# Side chains at the interface of a minibinder and a UPF0102 protein

The target is UPF0102 protein HY409_03785, from the Patescibacteria group.

Target sequence: MKYLSDPPPLRKKNPRKKALGKKGEDLASIYLTKHGYRIIERNFQKRYGELDIICVKDKTLIFVEVKTRIGHVFGKPEESVTPRKLAEVTQTAAYYKMLHPELPDSLRVDVVGIELDFDETCIYFNHIQNVTL

Starting binder sequence: DDEKIKTIKLKGKIEKISFKHENDEYTIEVKRSEKDGKKKYSVSMYHNGKQIIFPISDNDPPEVSVKNGKIKLAGVTAPIDFFTPQQ

Modelled complex:
């Protein structure tokens, strides 16, 4: 799906990819705020895993995984979120809720897919709610 | 018009621009404050009596520009509607 132009063989976290991810998370945060979400925390990181954006809406604690890419690659960015990654996010989310008993008990995992062109203009944005179903 | 570039580079604690798009008027405001000795930036959009304040990461001061119906913010560009308060 994404491999008509060969993907990089290695998925190291380099500075350019980290900067791209941060830009995508900023866009996702702007979108979520516009749609009534309240951002609680970003970039929660523990040895169990990472959570990109943590927010609340309608008495639901929502964990948003953000996938951002640059260039014209076939396939949608959110389709690169694997079931294994979703399971890791879900497990880390349960841990986060345990640390924050004051936050809502209803939990949800969402995915935001973002594609930027080489001028860093957003040409694709999709918010998929409740991906665990 | 949307053709012209309007840019905010924050030089003090607050800067604003106003512009028209599709017969509506918009205002973008960039502010700097300090928390725990660190600079913190906020960007807000005003349109049709509503305001939204955007959560921006604590990196470099955000540069904001408007051109051709698009806003560039935090190094990314998207249509004005992406940033407009929900009605």
């Amino acid at each position: 799906m994404k491999y008509l132009s060969d993907p990089p063989p290695l998925r190291k976290k380099n500075p350019r990819k980290k900067a791209l991810g941060k830009k995508g998370e900023d866009l996702a945060s702007i979108y979520l705020t516009k749609h009534g979400y309240r951002i609680i925390e970003r970039n929660f990181q523990k040895r169990y895993g990472e959570l990109d954006i943590i927010c609340v809406k309608d008495k639901t604690l929502i964990f948003v995984e953000v996938k951002t890419r640059i260039g014209h690659v076939f396939g949608k960015p959110e389709e690169s979120v694997t079931p294994r990654k979703l399971a890791e996010v879900t497990q880390t989310a349960a841990y986060y809720k345990m640390l924050h008993p004051e936050l809502p008990d209803s939990l949800r995992v969402d995915v935001v897919g973002i594609e930027l062109d080489f001028d860093e203009t957003c040409i694709y944005f999709n918010h998929i709610q409740n991906v665990t179903l | 018009d949307d053709e012209k570039i309007k840019t905010i580079k924050l030089k003090g604690k607050i800067e604003k621009i106003s512009f028209k798009h599709e017969n509506d008027e918009y205002t973008i405001e960039v502010k700097r404050s300090e928390k725990d000795g660190k600079k913190k930036y906020s960007v807000s959009m005003y349109h049709n009596g509503k305001q939204i304040i955007f959560p921006i990461s604590d990196n470099d001061p955000p540069e904001v520009s408007v051109k051709n119906g698009k806003i560039k913010l935090a190094g990314v560009t998207a249509p004005i509607d992406f940033f407009t308060p929900q009605q």

Every structure and every change in binding described here is a computed prediction, with no laboratory measurement behind it.

## The central loop and the pairing strand

What happens when Pro55, in the binder's central loop, is mutated to Thr?

Result: The variant ranks far worse than the starting sequence, which remains the working design. Pro55 rests against Ser29 and Thr33 on a target helix, whereas the Thr variant cannot be placed reliably on the target. Proline's ring restricts the backbone, so it may both shape the loop and supply a compact packing surface.

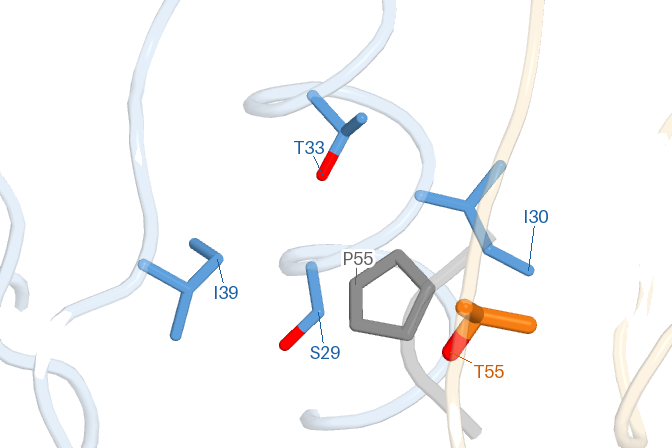
Pro55 to Thr, overlaid on the earlier pose, with the old side chain gray, the new one orange and target Ser29, Ile30, Thr33 and Ile39 blue. Dashes in these pictures mark polar contacts in a single prediction; the discussion ignores those that don't recur across predictions.

How does the binder fare with two mutations in one strand, Val76 to Lys and Thr77 to Arg?

Result: It ranks far worse, and no dependable pose emerges. In the working design, Val76 packs against target Lys23, Leu27 and Leu116, while Thr77 touches target Thr121 and pairs its backbone with those of Glu120 and Cys122. Two long, positive side chains probably suit this close fit poorly, though their effects cannot be separated.

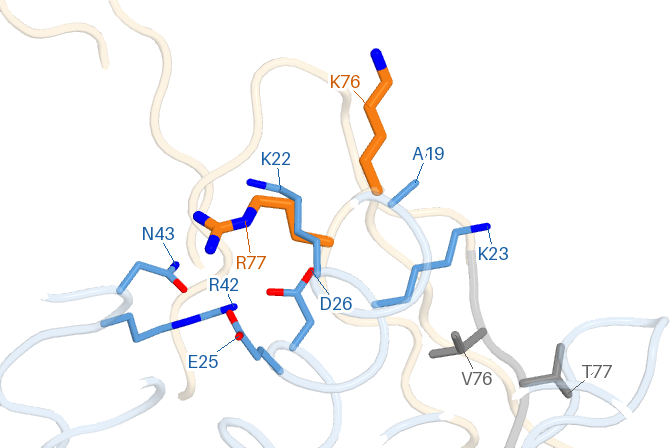
Val76 to Lys and Thr77 to Arg, overlaid on the earlier pose near target Lys22, Lys23, Glu25 and Asp26.

What about changing position 77 alone, Thr77 to Asp?

Result: This also ranks far worse, leaving the binder's placement uncertain. Although Thr77 hydrogen-bonds to the target through its backbone, its side chain evidently matters. Threonine branches close to the backbone and favors an extended strand, so it may support the pairing better than either charged replacement.

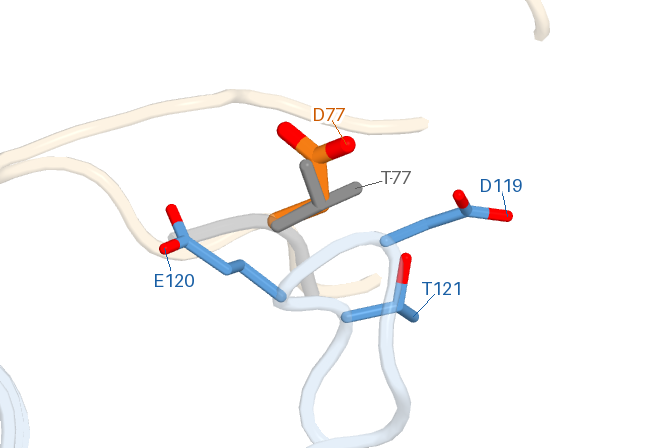
Thr77 to Asp, with target Asp119, Glu120 and Thr121.

## The tail and the outlying loops

What follows from combining Asn59 to Asp, in a binder loop, with Gln86 to Val, in its C-terminal tail?

Result: The pair ranks far better and becomes the working design. Gln86 only grazes target Lys34 and His35, but Val86 packs against both, and binder Thr84 gains a backbone hydrogen bond to Lys34. Position 59 has no stable target contact either way. A compact nonpolar group settling against lysine's carbon chain and histidine's ring is a plausible explanation, but neither mutation is tested alone.

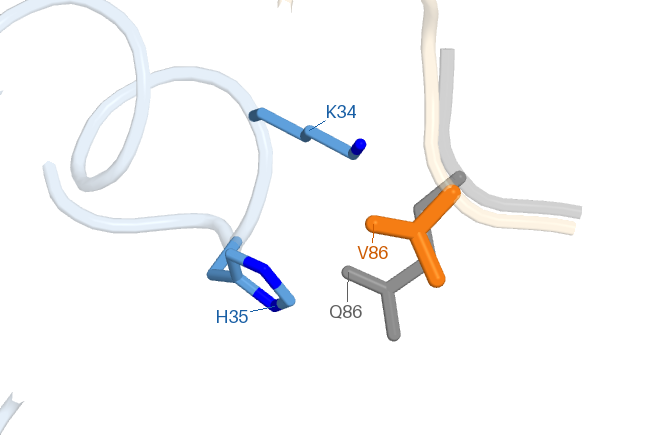
Gln86 to Val, beside target Lys34 and His35.

At the binder's other end, what does Asp2 to Glu do?

Result: It ranks better and is carried forward. Neither residue holds a contact with the target. Elsewhere, binder Gly75 gains a backbone hydrogen bond to target Lys23 and binder Pro79 meets target Leu4, while Thr77 loses its bond to target Glu120. These contacts do not explain why a slightly longer acid helps.

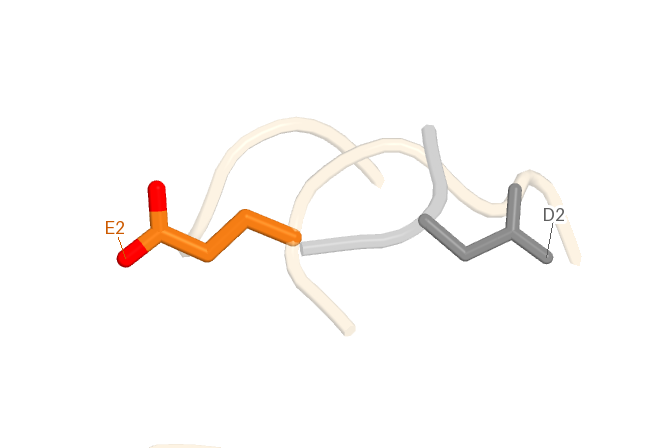
Asp2 to Glu, with the old binder overlaid on the new pose and no target residue near enough to draw.

Suppose binder Asp81, in the loop leading into the tail, is mutated to Trp. Where does that variant rank?

Result: It ranks worse, so Asp81 stays. Both residues make a backbone hydrogen bond to target Lys34, and the large ring adds no packing. Meanwhile, binder Ile56 loses contact with target Ile30, suggesting that the extra bulk disturbs the fit elsewhere.

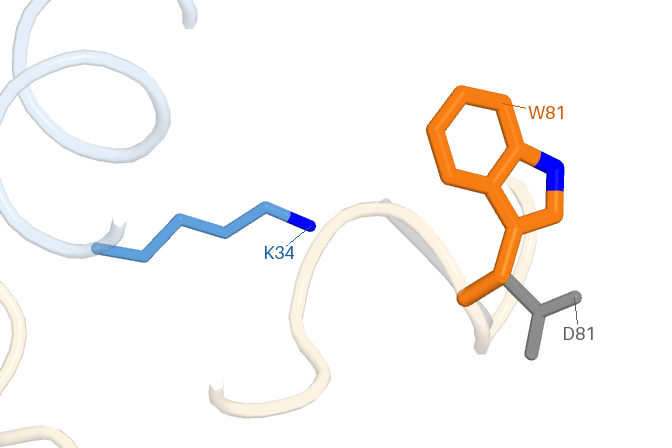
Asp81 to Trp, next to target Lys34.

## Along the target helix

Back on the pairing strand, what is the effect of Val76 to Phe?

Result: The variant ranks far worse. In the current working design, valine touches target Lys23 and Leu27. Phenylalanine also reaches Asp26 and Ile30, but the binder shifts: its Ile52 leaves target Thr33 and Lys34, and its Phe54 moves from target Ile30 to Ile39 and Arg42. The ring seems too large for this site, gaining local contacts at the expense of the wider arrangement.

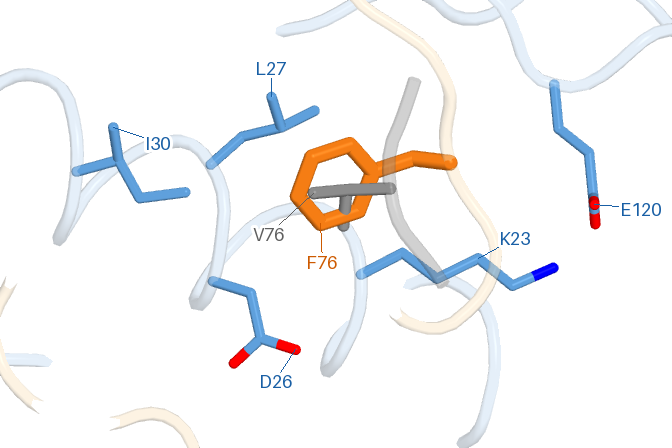
Val76 to Phe, among target Lys23, Asp26, Leu27, Ile30 and Glu120.

How does the binder's tail respond to Val86 to Pro?

Result: Proline ranks far worse, and valine is retained. Position 86 keeps its contact with target Lys34 but loses His35. Distant contacts change too: binder Ser57 gains hydrogen bonds to target Lys22 and Asp26, while binder Ile56 comes away from Asp26. Proline's constrained backbone may prevent the tail from lying against both of its partners.

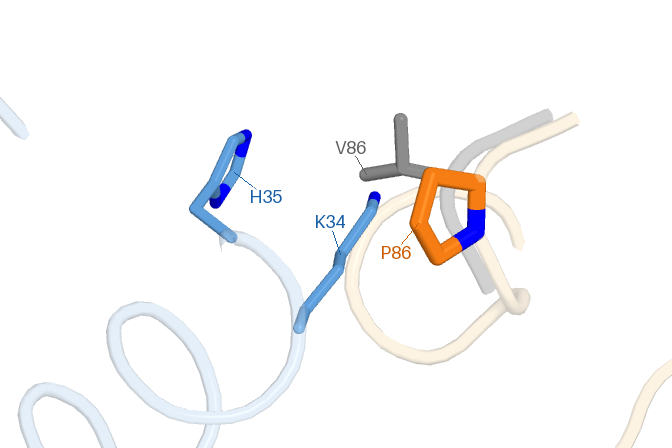
Val86 to Pro, with target Lys34 and His35.

In the central loop, what comes of mutating Ser57 to Trp?

Result: This ranks far worse. Serine only brushes target Lys22, and tryptophan makes similarly faint contact with Asp26 and Ile30. Its neighbors in the binder lose packing, Pro55 with target Ile30 and Thr33, and Ile56 with target Asp26. The bulky ring probably unseats the loop without finding a place of its own.

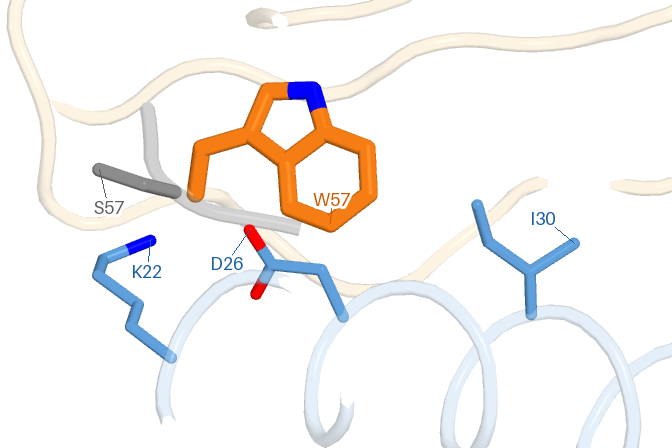
Ser57 to Trp, near target Lys22, Asp26 and Ile30.

## In and around the pairing strand

Binder Ala74 sits in the loop just before the pairing strand. What does Ala74 to Asn bring?

Result: The variant ranks better, and Asn74 joins the working design. Alanine has no lasting target contact, while asparagine lightly touches target Lys23. Binder Pro55 now reaches target Ile39, Val76 regains target Leu116, and Thr77 recovers its backbone bond to target Glu120. Some contacts go, including the bond from binder Gly75 to Lys23. The benefit may be indirect, since asparagine readily adopts turn shapes that could reseat the strand.

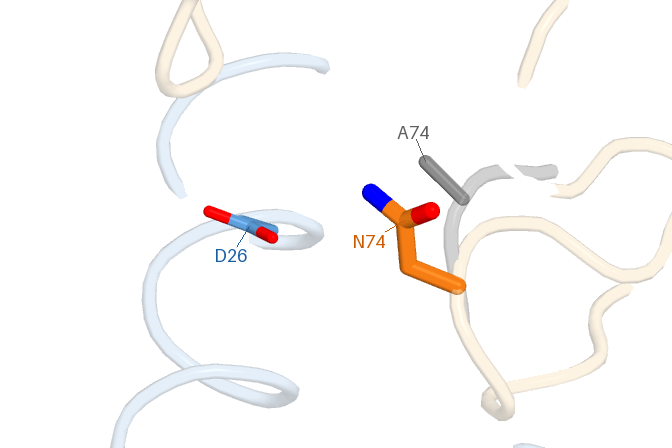
Ala74 to Asn, with target Asp26.

And if the same position changes again, Asn74 to Glu?

Result: Glutamate ranks far worse, so asparagine stays. The light touch on target Lys23 gives way to a complex with no reliable arrangement. A longer, negative side chain might be repelled by nearby target Asp26 or might favor a different loop shape, but there is no trustworthy pose to settle the matter.

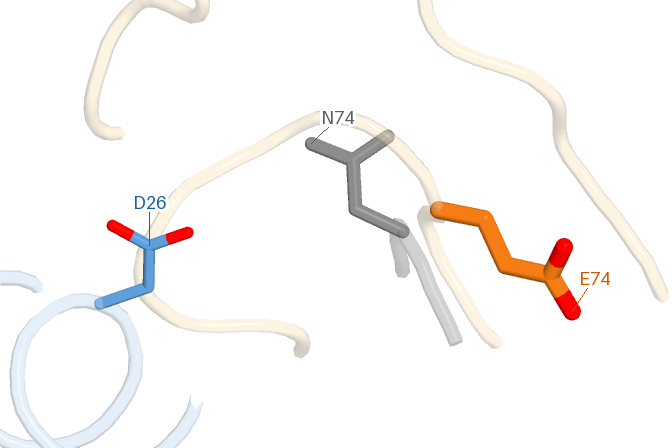
Asn74 to Glu, overlaid on the earlier pose beside target Asp26.

Farther along the binder strand, how does Pro79 to Asp compare?

Result: It ranks about the same and is not adopted. Proline has only a glancing contact with target Cys122, and aspartate has no consistent partner. Unlike Pro55, this proline appears to contribute little to the interface.

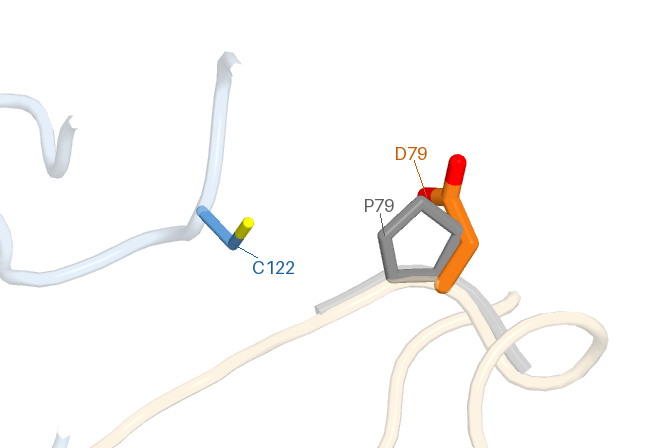
Pro79 to Asp, near target Cys122.

What happens on this strand with Val76 to Tyr?

Result: Tyrosine ranks far worse. Valine nestles among target Lys23, Leu27 and Leu116, whereas the variant has no convincing placement. Together with the Phe variant and the pair containing Lys, this suggests a site sized for a small nonpolar side chain.

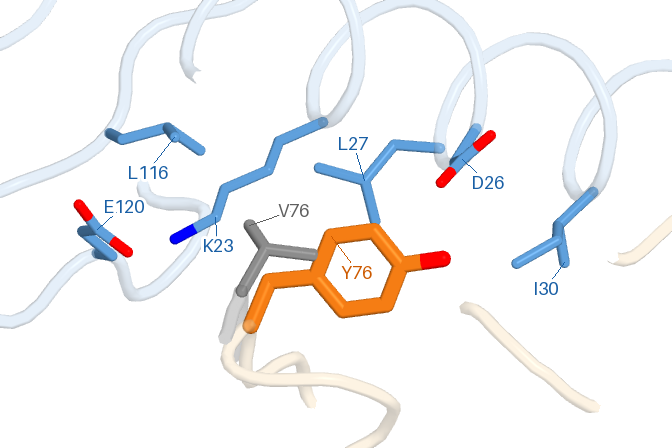
Val76 to Tyr, among target Lys23, Asp26, Leu27, Ile30, Leu116 and Glu120.

## The phenylalanine loops and their neighbors

In the loop before the binder's tail, what does Asp81 to Val do?

Result: It ranks far worse. Asp81 makes a backbone hydrogen bond to target Lys34, but with valine the binder's position becomes uncertain. Since both Trp and Val rank below Asp, a small polar residue may help this loop hold its shape. The backbone contact alone does not account for the preference.

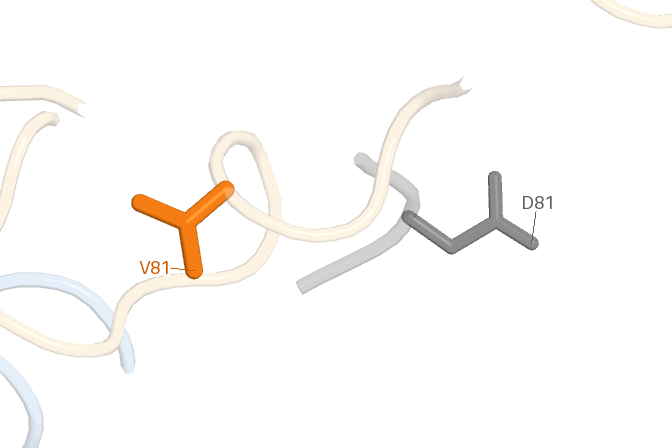
Asp81 to Val, overlaid on the earlier pose, with no target residue close enough to show.

Two residues along, how does the binder take Phe83 to His?

Result: The variant ranks far worse and yields no dependable pose. Phe83 lies against target Leu27 and Ile30, a nonpolar patch on the helix. Histidine is also aromatic, but it is smaller and more polar, so it is probably a poor cover for that surface.

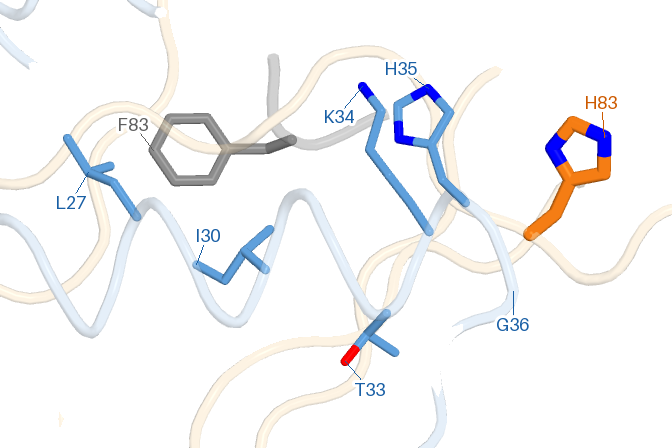
Phe83 to His, overlaid on the earlier pose with target Leu27, Ile30, Thr33 and Lys34.

What if the binder receives Phe54 to Ala and Phe83 to Ile together?

Result: The combination ranks far worse. Phe54 packs against target Ile30, whereas alanine merely skims Thr33. Ile83 keeps target Ile30 but loses Leu27, and binder Ile52 and Pro55 also give up helix contacts. Removing both rings probably thins the nonpolar packing, although the cost cannot be assigned to either mutation.

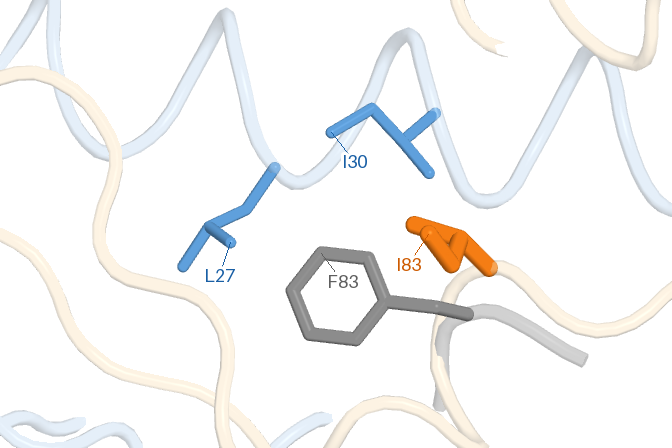
Phe83 to Ile, with target Leu27 and Ile30.

On the binder strand entering the central loop, what is the effect of Ile53 to Leu?

Result: The ranking is essentially unchanged, and Ile53 is kept. Both side chains make only marginal contact with target Thr33. With size and nonpolar character preserved, moving the branch point seems to matter little here.

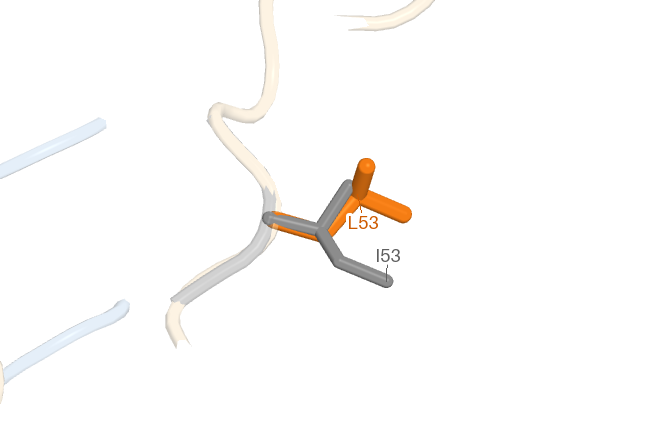
Ile53 to Leu, with no target residue in drawing range.

How does Asp60 to Glu, in a binder loop, turn out?

Result: It ranks about level with the working design, which keeps Asp60. Neither acid engages the target steadily, and the charge is preserved. The same exchange ranks better at position 2, so a lack of contacts does not by itself foretell the outcome.

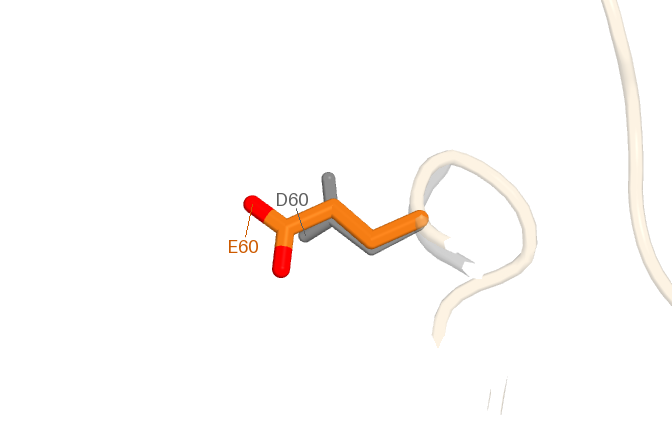
Asp60 to Glu, with no target residue nearby to show.

What comes of pairing Lys4 to Leu, near the binder's N terminus, with Phe54 to Tyr in its central loop?

Result: This variant ranks far worse. Binder position 4 has no steady target contact in either form. Position 54 moves from target Ile30 to Ile39 and Arg42, and the whole pose shifts. Binder Asp58 gains a salt bridge to target Lys22, but binder Ile52 loses target Thr33 and Lys34. Tyrosine's hydroxyl may be unwelcome at the nonpolar patch, though a contribution from the other mutation cannot be excluded.

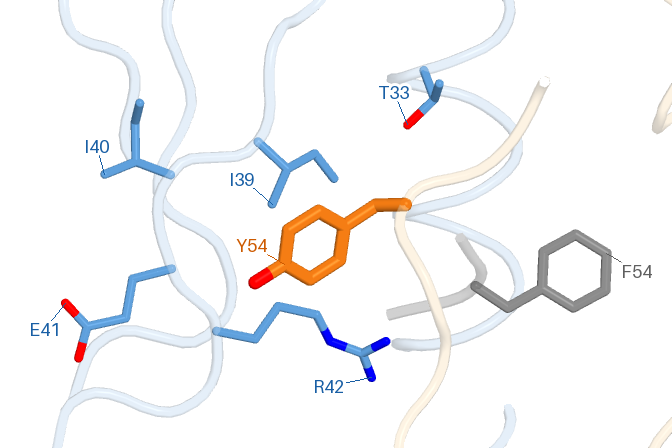
Phe54 to Tyr, with the old binder overlaid on the new pose, near target Thr33, Ile39 and Arg42.

## The interface as a whole

The best design carries Asp2 to Glu, Asn59 to Asp, Ala74 to Asn and Gln86 to Val. It ranks far better than the start, and its interface is predicted with confidence.

Final binder sequence: DEEKIKTIKLKGKIEKISFKHENDEYTIEVKRSEKDGKKKYSVSMYHNGKQIIFPISDDDPPEVSVKNGKIKLNGVTAPIDFFTPVQ

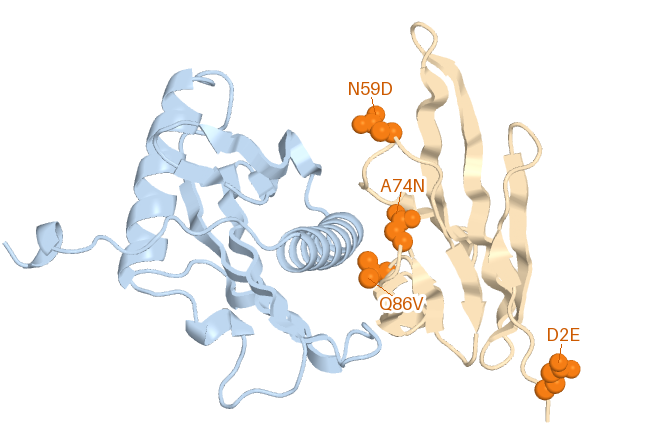
The final complex, with the target pale blue, the binder pale orange and the side chains that differ from the start as orange spheres.

The predictions favor a binder that covers the target helix with closely fitted nonpolar side chains. Binder Phe54, Phe82 and Phe83 gather around target Ile30, with the latter two also covering Leu27, and Phe82 reaching target Tyr31 and Phe125. Binder Ile52 and a rigid Pro55 extend the packing around target Thr33. Ile52 and Phe82 are never varied, so their importance is inferred from contacts alone.

On the pairing strand, the preference is for a small, branched Val76 against target Lys23, Leu27 and Leu116, and for Thr77 with its backbone bonded to target Glu120 and Cys122. Just before the strand, neutral, polar Asn74 is favored. Toward the tail, binder Asp81, Phe82 and Thr84 offer backbone hydrogen bonds to target Lys34, while a compact Val86 packs against target Lys34 and His35.

The predictions argue against large rings at binder positions 57 and 76, acidic residues at 74 and 77, hydrophobic replacements for Asp81, threonine at 55 and proline at 86. They also disfavor the variants that make the interface phenylalanines smaller or more polar. Against this target, a new contact appears to be worth little if it displaces the packing along the helix.